# Shaping a minibinder against MraZ

The surface covered by this 81-residue helical minibinder takes in the amino terminus of its target, a strand and a loop bearing a phenylalanine, and the helical stretch and tail at the carboxyl end. The target is the transcriptional regulator MraZ from Actinomycetota. Nothing here has been assayed: all structures and effects on binding are a model's predictions.

Target sequence: MFLGEAEHSLDAKGRVILPVKYRDQLKEGAYIVKGKGGCLFIYASEEFEGVARQVRDQSRRGETELQAARTFFAGAEPITPDKQGRVAIPQHLRTYADLDRDVVVAGVFSRIEVWDRQRWRERDQRGDQSLTESSNLPEFGI

Starting binder: SLLAELDELMRSPEVSGARFARLVDVMRRIKAEADRTGSPIFREVRKASVRHFPDQIKELANHPDPAVAREFRKLAAVLKS

Computed backbone of the complex, before any changes:
């Protein structure tokens, strides 16, 4: 399980350091994929296998789900953190997520997310606003 | 553990009042322990939960199944507390 967040920078080779507390969970390998909302997701290999089965099963439900599955699998890349805990992000994934220099690495239970820092701030604000609006809804309308 | 139960519940694709009621109970317990011990764990769990449901928060809070909507609204209130 991944929790917390950290601001990091991509180096000249497109590598980002992962928090030390995530590294043991990734030692058997990981996958990086296109994430919903214009970020990247990182899964440990075992978790990825389960997610991939779910995505494949969802692809049978219709054309929208089929196209989502194609995007997911076509962009999926195996990665392994180096000895210093860095992962190299493939160029096509950096382009998809609009990653430049400043990134956020965040834990979201079963996955790690990598965001452009500016987009992260905007996304995080929207999530908080939606949570506030939803927490204030009455159980009965009038 | 509470964190292990949370992890199981977050992995589930089930959209049901029962699942969200369990999440409400687990989240309340995590918050109570974090408040008692001064641990930052509930703040981290809250942030991860908002990220986990980012486009679905309004949809789940207004879900056509009243049990789903009711229990998710309770979950949103716990997370905002």
């Amino acid at each position: 399980m991944f929790l917390g967040e950290a601001e990091h920078s991509l180096d000249a080779k497109g590598r980002v350091i992962l928090p030390v507390k995530y590294r043991d969970q990734l030692k058997e390998g990981a996958y990086i994929v296109k994430g919903k909302g214009g970020c990247l997701f990182i899964y440990a290999s075992e978790e990825f296998e389960g997610v991939a089965r779910q995505v494949r099963d969802q692809s049978r439900r219709g054309e929208t789900e089929l196209q989502a599955a194609r995007t997911f699998f076509a962009g999926a890349e195996p990665i392994t953190p180096d000895k210093q805990g860095r992962v190299a992000i493939p160029q096509h994934l950096r382009t998809y997520a609009d990653l430049d220099r400043d990134v956020v690495v965040a834990g979201v239970f079963s996955r790690i997310e990598v965001w452009d820092r500016q987009r992260w701030r905007e996304r995080d604000q929207r999530g908080d606003q939606s949570l506030t609006e939803s927490s204030n809804l009455p159980e009965f309308g009038i | 553990s509470l964190l292990a139960e949370l992890d199981e519940l977050m992995r589930s694709p089930e959209v049901s009042g029962a699942r969200f009621a369990r999440l409400v109970d687990v989240m309340r317990r995590i918050k109570a322990e974090a408040d008692r011990t001064g641990s930052p764990i509930f703040r981290e769990v809250r942030k991860a939960s908002v990220r986990h449901f980012p486009d679905q928060i309004k949809e789940l809070a207004n879900h056509p199944d009243p049990a789903v909507a009711r229990e998710f609204r309770k979950l949103a209130a716990v997370l905002k507390s």

Each step makes two substitutions in the baseline, the best design so far. Substituted residues always belong to the binder, and the partners they touch to the target.

## The edges of the interface and the Phe109 loop

We begin with arginine 11 to threonine and arginine 73 to asparagine. Arg11 forms a salt bridge with Glu47, while Arg73 lies against Leu137 and hydrogen-bonds to the backbone of Pro138. With these installed, the design is predicted to be an inferior binder, so the baseline stays. Thr11 rests on Ser110, Asn73 only grazes Ser134, and the binder's Lys58 and Ala61 lose their contacts. Both replacements are probably too short to reach the old partners.

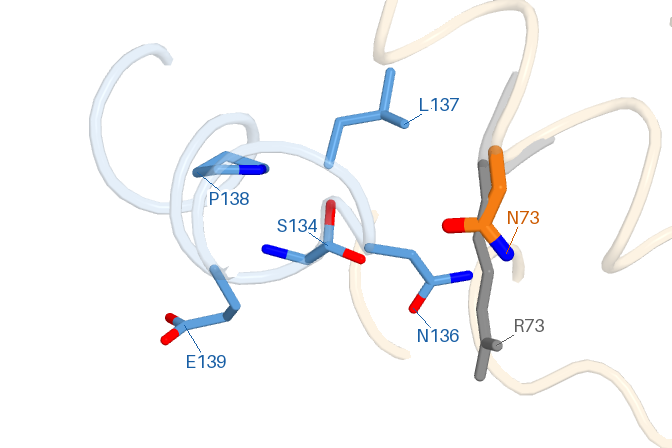
Arginine 73 to asparagine near the target's Ser134, Leu137 and Pro138, with the old side chain gray, the new one orange and target residues blue. In every panel, a dashed line is a polar contact in that particular model; only those that persist from model to model count as bonds in the text.

Next come leucine 6 to tyrosine and arginine 46 to phenylalanine. Leu6 sits against Phe109, and Arg46 pairs with Asp128. Compared with the baseline, this variant shows a large loss of predicted affinity and is dropped. No reliable bound arrangement emerges, so there are no new contacts to read. Crowding at Phe109 and the loss of a charge pair are both plausible causes.

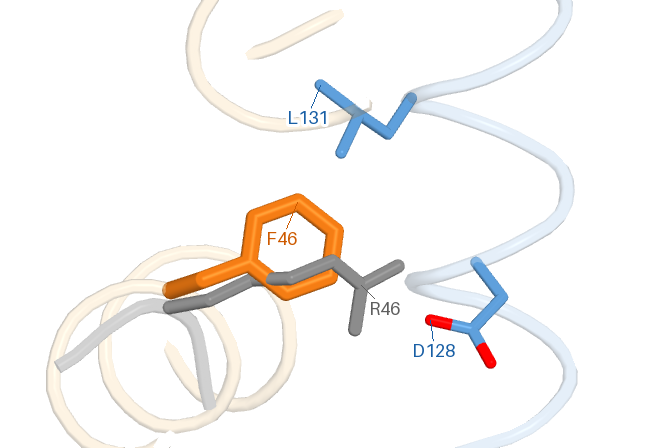
Arginine 46 to phenylalanine, with the target's Asp128 and Leu131.

The next step combines arginine 46 to tyrosine with proline 54 to methionine, giving up the Asp128 bridge and a faint touch on Arg123. The variant's affinity is estimated to be far lower than the baseline's, and again the binder cannot be placed with confidence. Neither aromatic ring at position 46 can supply a positive charge, which may matter, though neither is tested alone.

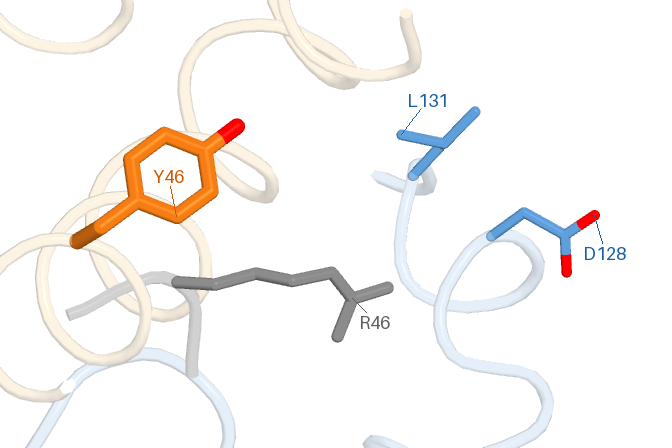
Arginine 46 to tyrosine beside the target's Asp128 and Leu131.

Now take aspartate 7 to tyrosine and isoleucine 41 to threonine. Asp7 contacts Met1, and Ile41 just brushes Leu3. Where these substitutions are made, predicted affinity is roughly preserved, and the baseline stands. Tyr7 spreads across Met1, Phe109 and Ser110, while Thr41 finds no lasting partner. The changes may offset each other, or both may matter little.

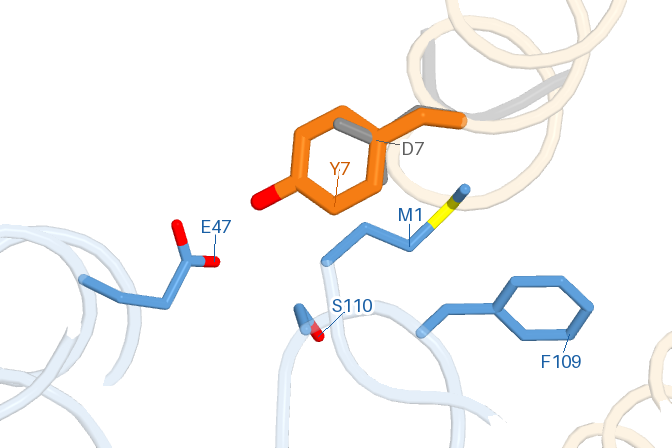
Aspartate 7 to tyrosine, with the target's Met1, Phe109 and Ser110.

Leucine 6 to phenylalanine and alanine 48 to leucine both alter residues that rest on Phe109. In the model, the pair appears to impair binding severely, and it is discarded. The complex has no dependable structure. Both side chains grow, so a reasonable inference is that the space around Phe109 cannot take the added bulk.

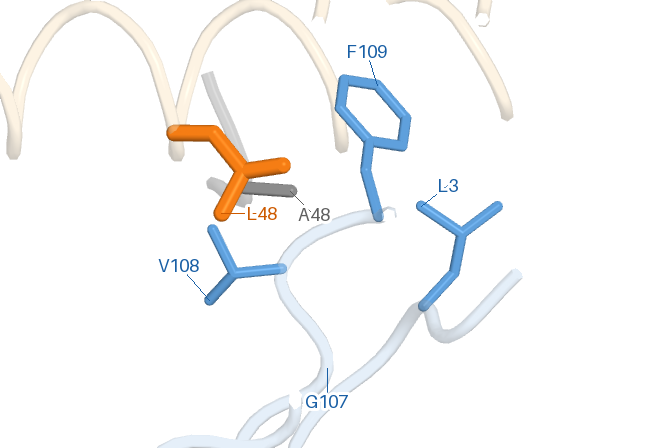
Alanine 48 to leucine near the target's Leu3, Val108 and Phe109.

## Facing the helices around Arg123

We turn to arginine 51 to methionine and lysine 58 to proline. Arg51 bridges to Glu5 and lies on Val108 and Trp120; Lys58 touches Ser130 and bridges to Glu133. With both installed, the design is predicted to be a superior binder and becomes the baseline. Met51 nestles among Val108, Trp115, Trp120 and Arg123, and Pro58 only skims Ser134. The binder's Lys47 also gains contact with Trp120 and a salt bridge to Asp124. A flexible, nonpolar side chain probably suits this greasy patch well enough to outweigh the lost bridges, although proline's share is unknown.

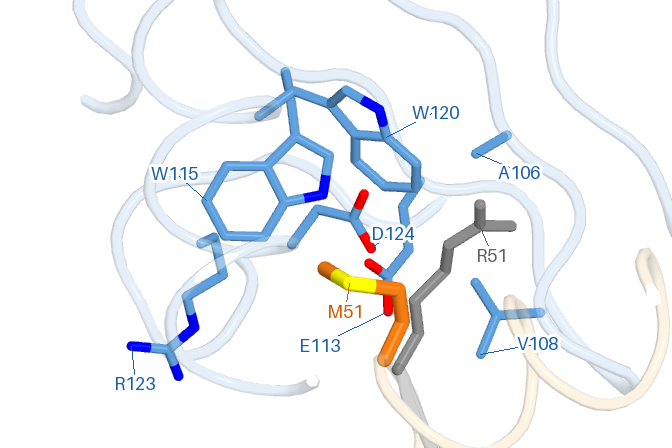
Arginine 51 to methionine among the target's Val108, Trp115, Trp120 and Arg123.

The following step makes leucine 6 to isoleucine and isoleucine 57 to alanine. Leu6 now touches Met1 and Phe109, and Ile57 covers Ser130 and Leu131. Relative to the baseline, the variant shows a loss of computed affinity and is set aside. Ile6 keeps only Phe109, and Ala57 scarcely reaches Ser130 and Ser134. Thinner hydrophobic packing at both sites is the likely cost.

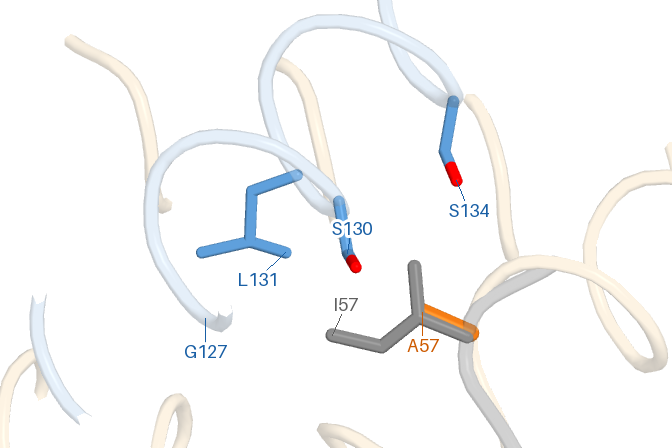
Isoleucine 57 to alanine, with the target's Ser130, Leu131 and Ser134.

Consider valine 50 to glycine with proline 54 to histidine. Val50 lies against Gly127, and Pro54 against Arg123. This variant's affinity is estimated to be higher than the baseline's, so both substitutions carry forward. Gly50 has no stable contact, but His54 packs against Arg123 and hydrogen-bonds to it, including to its backbone. The binder's Met51 trades Trp115 and Arg123 for Ala106. Histidine's ring offers polar atoms that proline lacks, a plausible source of the gain, though removing valine may also let the helices settle together.

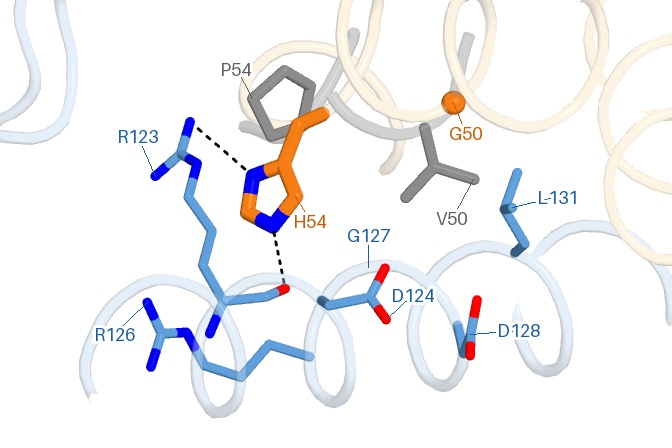
Proline 54 to histidine and valine 50 to glycine, facing the target's Arg123, Arg126 and Gly127.

## The amino terminus and its neighbors

Arginine 11 to glutamine and alanine 48 to glycine replace the partners of Glu47 and Phe109, respectively. Where they are made, modelled affinity slips, and the baseline is retained. Gln11 hardly meets Ser110, and Gly48 makes only glancing contact with Gly107, Val108 and Phe109. A new bridge from the binder's Glu44 to the target's Lys21 does not compensate. Alanine's methyl group may fill a small space that glycine leaves empty, and the missing charge at position 11 may add to the cost.

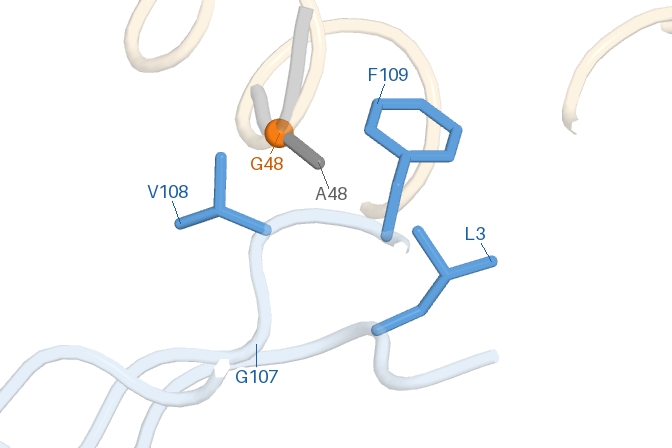
Alanine 48 to glycine beside the target's Gly107, Val108 and Phe109.

Next are glutamate 44 to phenylalanine and aspartate 55 to glutamine. Glu44 lightly touches Leu3, Gly4 and Lys21, and Asp55 bridges to Arg123. These appear to impair predicted binding greatly and are not kept. The binder shifts: Phe44 meets Leu3, Gly4 and Leu137, Gln55 meets Lys36, and new contacts form with the target's tail. Meanwhile, the binder's His54 loses its backbone hydrogen bond to Arg123. The ring or the lost charge pair may have unseated a better arrangement.

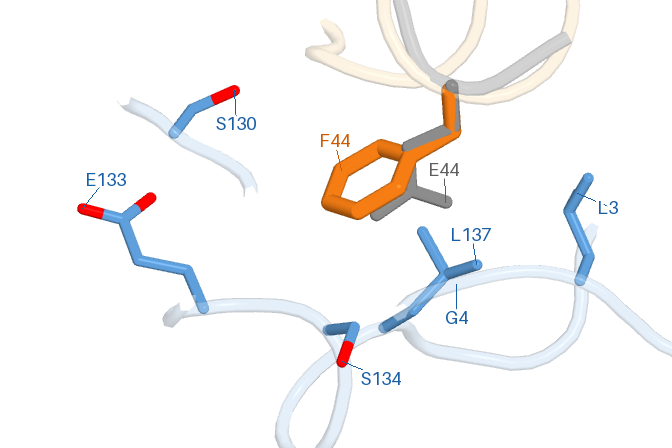
Glutamate 44 to phenylalanine near the target's Leu3, Gly4 and Leu137, with the old binder laid onto the new pose.

Leucine 3 to tyrosine and aspartate 7 to glutamate change two residues that lie against Met1. With them installed, the model predicts a superior binder, which becomes the baseline. Tyr3 stays on Met1, and the longer Glu7 reaches Ser110 as well. The binder's Ile41 settles onto the target's Leu3, and its Val45 moves from that leucine to Phe109. Fuller coverage of this edge may explain the gain, but the contact changes are modest and do not single out either substitution.

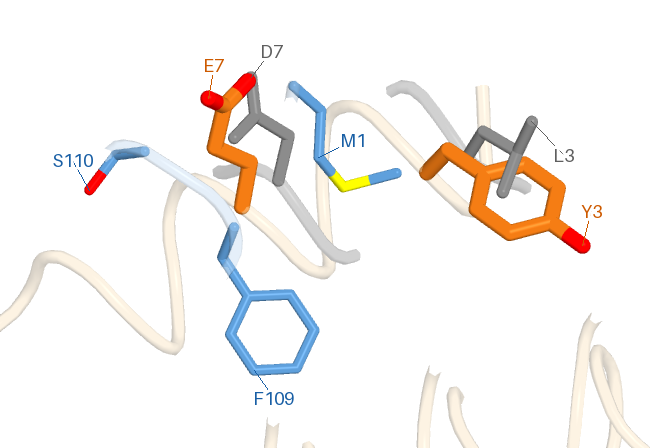
Aspartate 7 to glutamate and leucine 3 to tyrosine, with the target's Met1, Phe109 and Ser110.

We then try arginine 11 to lysine and glutamate 44 to tyrosine. Arg11 packs and pairs with Glu47, and Glu44 rests on Gly4. Against the baseline, this binder shows a steep loss of predicted affinity and is dropped. Lys11 keeps the bridge and adds Ser110, while Tyr44 covers Leu3 and Gly4. The binder's Ile41, however, loses Leu3, and its Met51 loses Trp115. These contacts hardly explain so large a fall, though the earlier phenylalanine variant also casts suspicion on a ring at position 44.

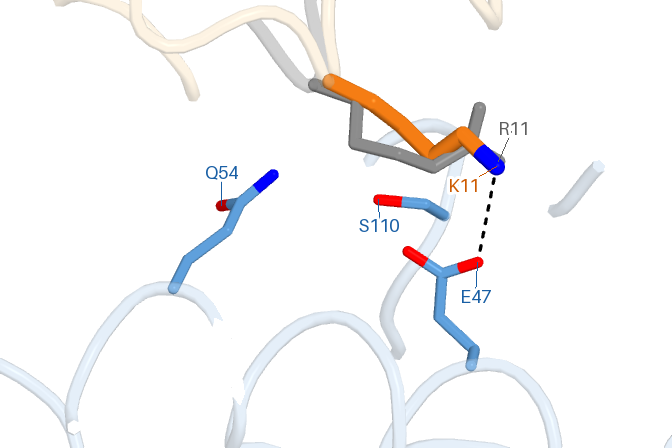
Arginine 11 to lysine, with the target's Glu47, Gln54 and Ser110.

## The central strand and the surface around Leu131

Alanine 48 to aspartate and alanine 76 to glycine alter small residues lying on Phe109 and on Ser134 and Ser135, respectively. The variant's affinity is estimated to be far below the baseline's, so it is left behind. No convincing complex is found. Burying a carboxylate beside Phe109 would be costly, and glycine could loosen the binder's last helix.

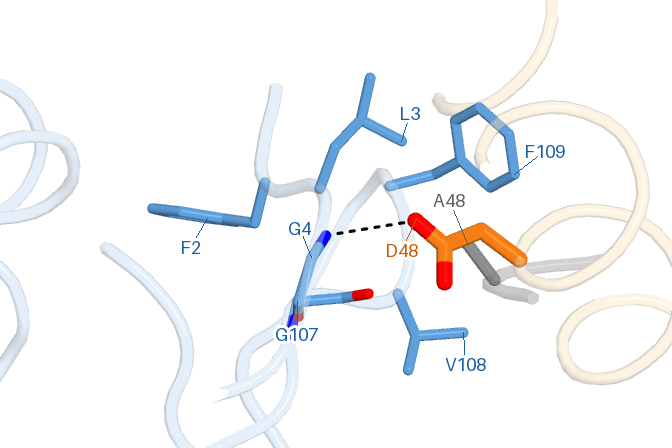
Alanine 48 to aspartate near the target's Leu3, Val108 and Phe109.

With glutamate 44 to glutamine and alanine 76 to valine, the starting contacts are Gly4 for the first and Ser134 and Ser135 for the second. Here computed affinity slips, leaving the baseline unchanged. Gln44 still touches Gly4, but Val76 keeps only Ser135. The binder's His52 loses its hydrogen bond to Arg111, and His54 its bond to the Arg123 backbone. Branched valine may nudge the binder out of position, or the charge at position 44 may matter.

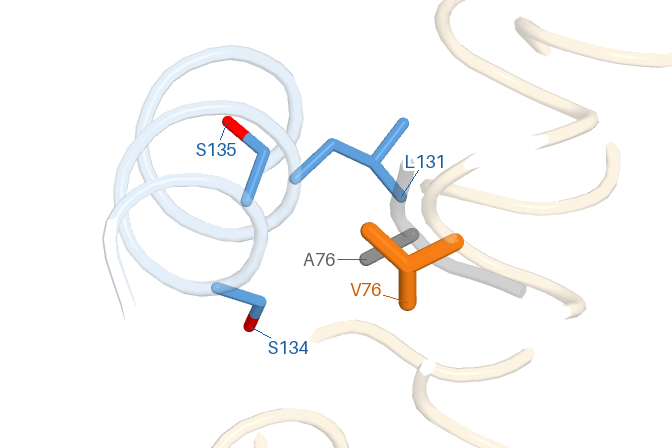
Alanine 76 to valine beside the target's Leu131, Ser134 and Ser135.

Now come alanine 48 to glutamine and serine 49 to threonine. Ala48 sits on Phe109, which Ser49 merely brushes. The pair appears to weaken modelled binding sharply and is not adopted. The binder's placement is too uncertain to interpret. Every larger residue tried at position 48 accompanies this result, suggesting a tight space, although each comes with a second substitution.

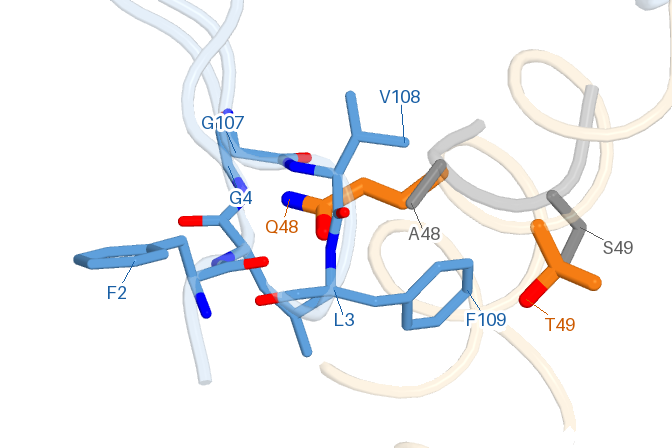
Alanine 48 to glutamine and serine 49 to threonine near the target's Val108 and Phe109, with the variant laid onto the earlier design's pose.

Another step pairs arginine 70 to methionine with lysine 80 to tyrosine. Arg70 has no regular partner, whereas Lys80 bridges to Asp128, hydrogen-bonds to Thr132 and lies along Leu131, Thr132 and Ser135. With these installed, the design is expected to be a far inferior binder, and the baseline holds. Met70 remains unengaged, Tyr80 keeps only Leu131, and the binder's Lys47 loses its bridge to Glu5. Losing lysine's polar network at position 80 is the likelier cause.

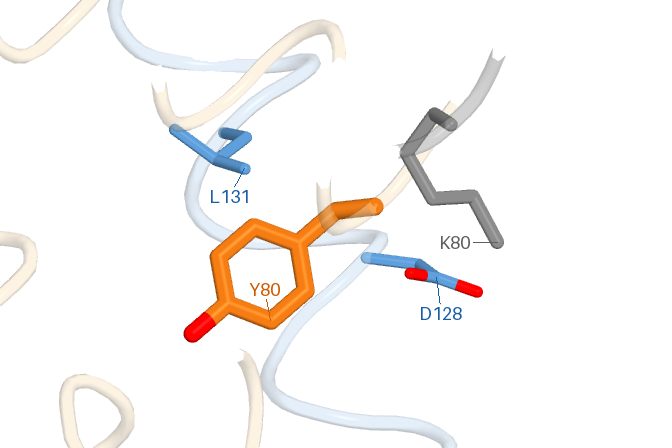
Lysine 80 to tyrosine beside the target's Asp128 and Leu131, with the old binder laid onto the new pose.

Histidine 54 to leucine and lysine 80 to arginine revisit two polar sites. His54 hydrogen-bonds to Arg123 and packs against it and Arg126, while Lys80 holds the network around Asp128 and Thr132. Compared with the baseline, the variant shows a large loss of predicted affinity and is discarded. Leu54 keeps the packing but not the hydrogen bonds. Arg80 touches Thr132 and Ser135 and bonds to Asn136, giving up Asp128 and Leu131. Keeping similar bulk or charge seems insufficient when the specific polar contacts go.

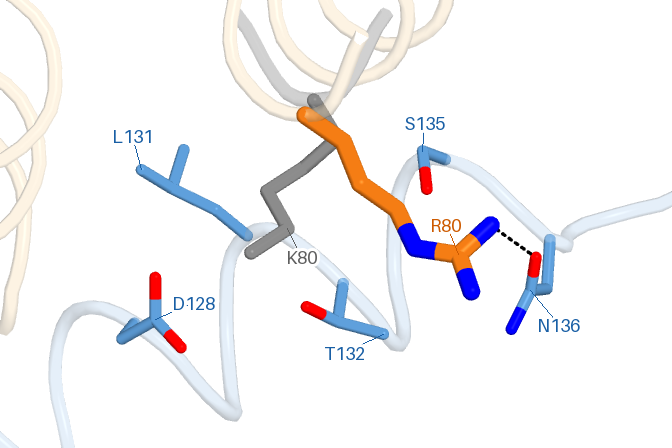
Lysine 80 to arginine among the target's Asp128, Thr132, Ser135 and Asn136.

## The whole interface

The best design carries leucine 3 to tyrosine, aspartate 7 to glutamate, valine 50 to glycine, arginine 51 to methionine, proline 54 to histidine and lysine 58 to proline. It is predicted to bind far better than the starting binder, with a confidently modelled interface.

Final binder: SLYAELEELMRSPEVSGARFARLVDVMRRIKAEADRTGSPIFREVRKASGMHFHDQIPELANHPDPAVAREFRKLAAVLKS

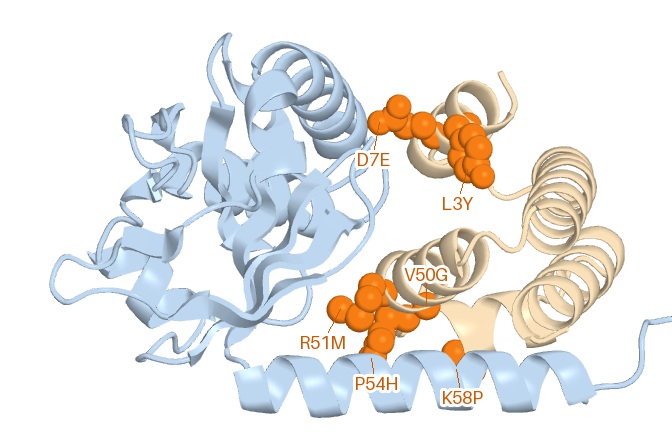
The final complex, with the target pale blue, the binder pale orange and side chains that differ from the start as orange spheres.

Because substitutions come in pairs, the preferences at single positions are inferences. The predictions favor a close fit around the target's Phe109, supplied by the binder's Leu6, Met10, Val45, Ala48 and His52. They also favor nonpolar Met51 against the target's Val108 and Trp115, Ile57 against its Leu131, and small Ala76 against its Ser134 and Ser135. The binder's Tyr3 and Glu7 cover the target's Met1.

Around this packing, the predictions favor well-placed polar groups from the binder: His54 to bond with Arg123, Lys80 to reach Asp128 and Thr132, Arg11 to pair with Glu47, Lys47 to pair with Glu5 and Asp124, and Arg73 to hold the target's tail. They argue against aromatic rings at binder positions 6, 44 and 46, against making Ala48 either larger or smaller, and against replacing His54 or Lys80 with residues that cannot keep their polar contacts.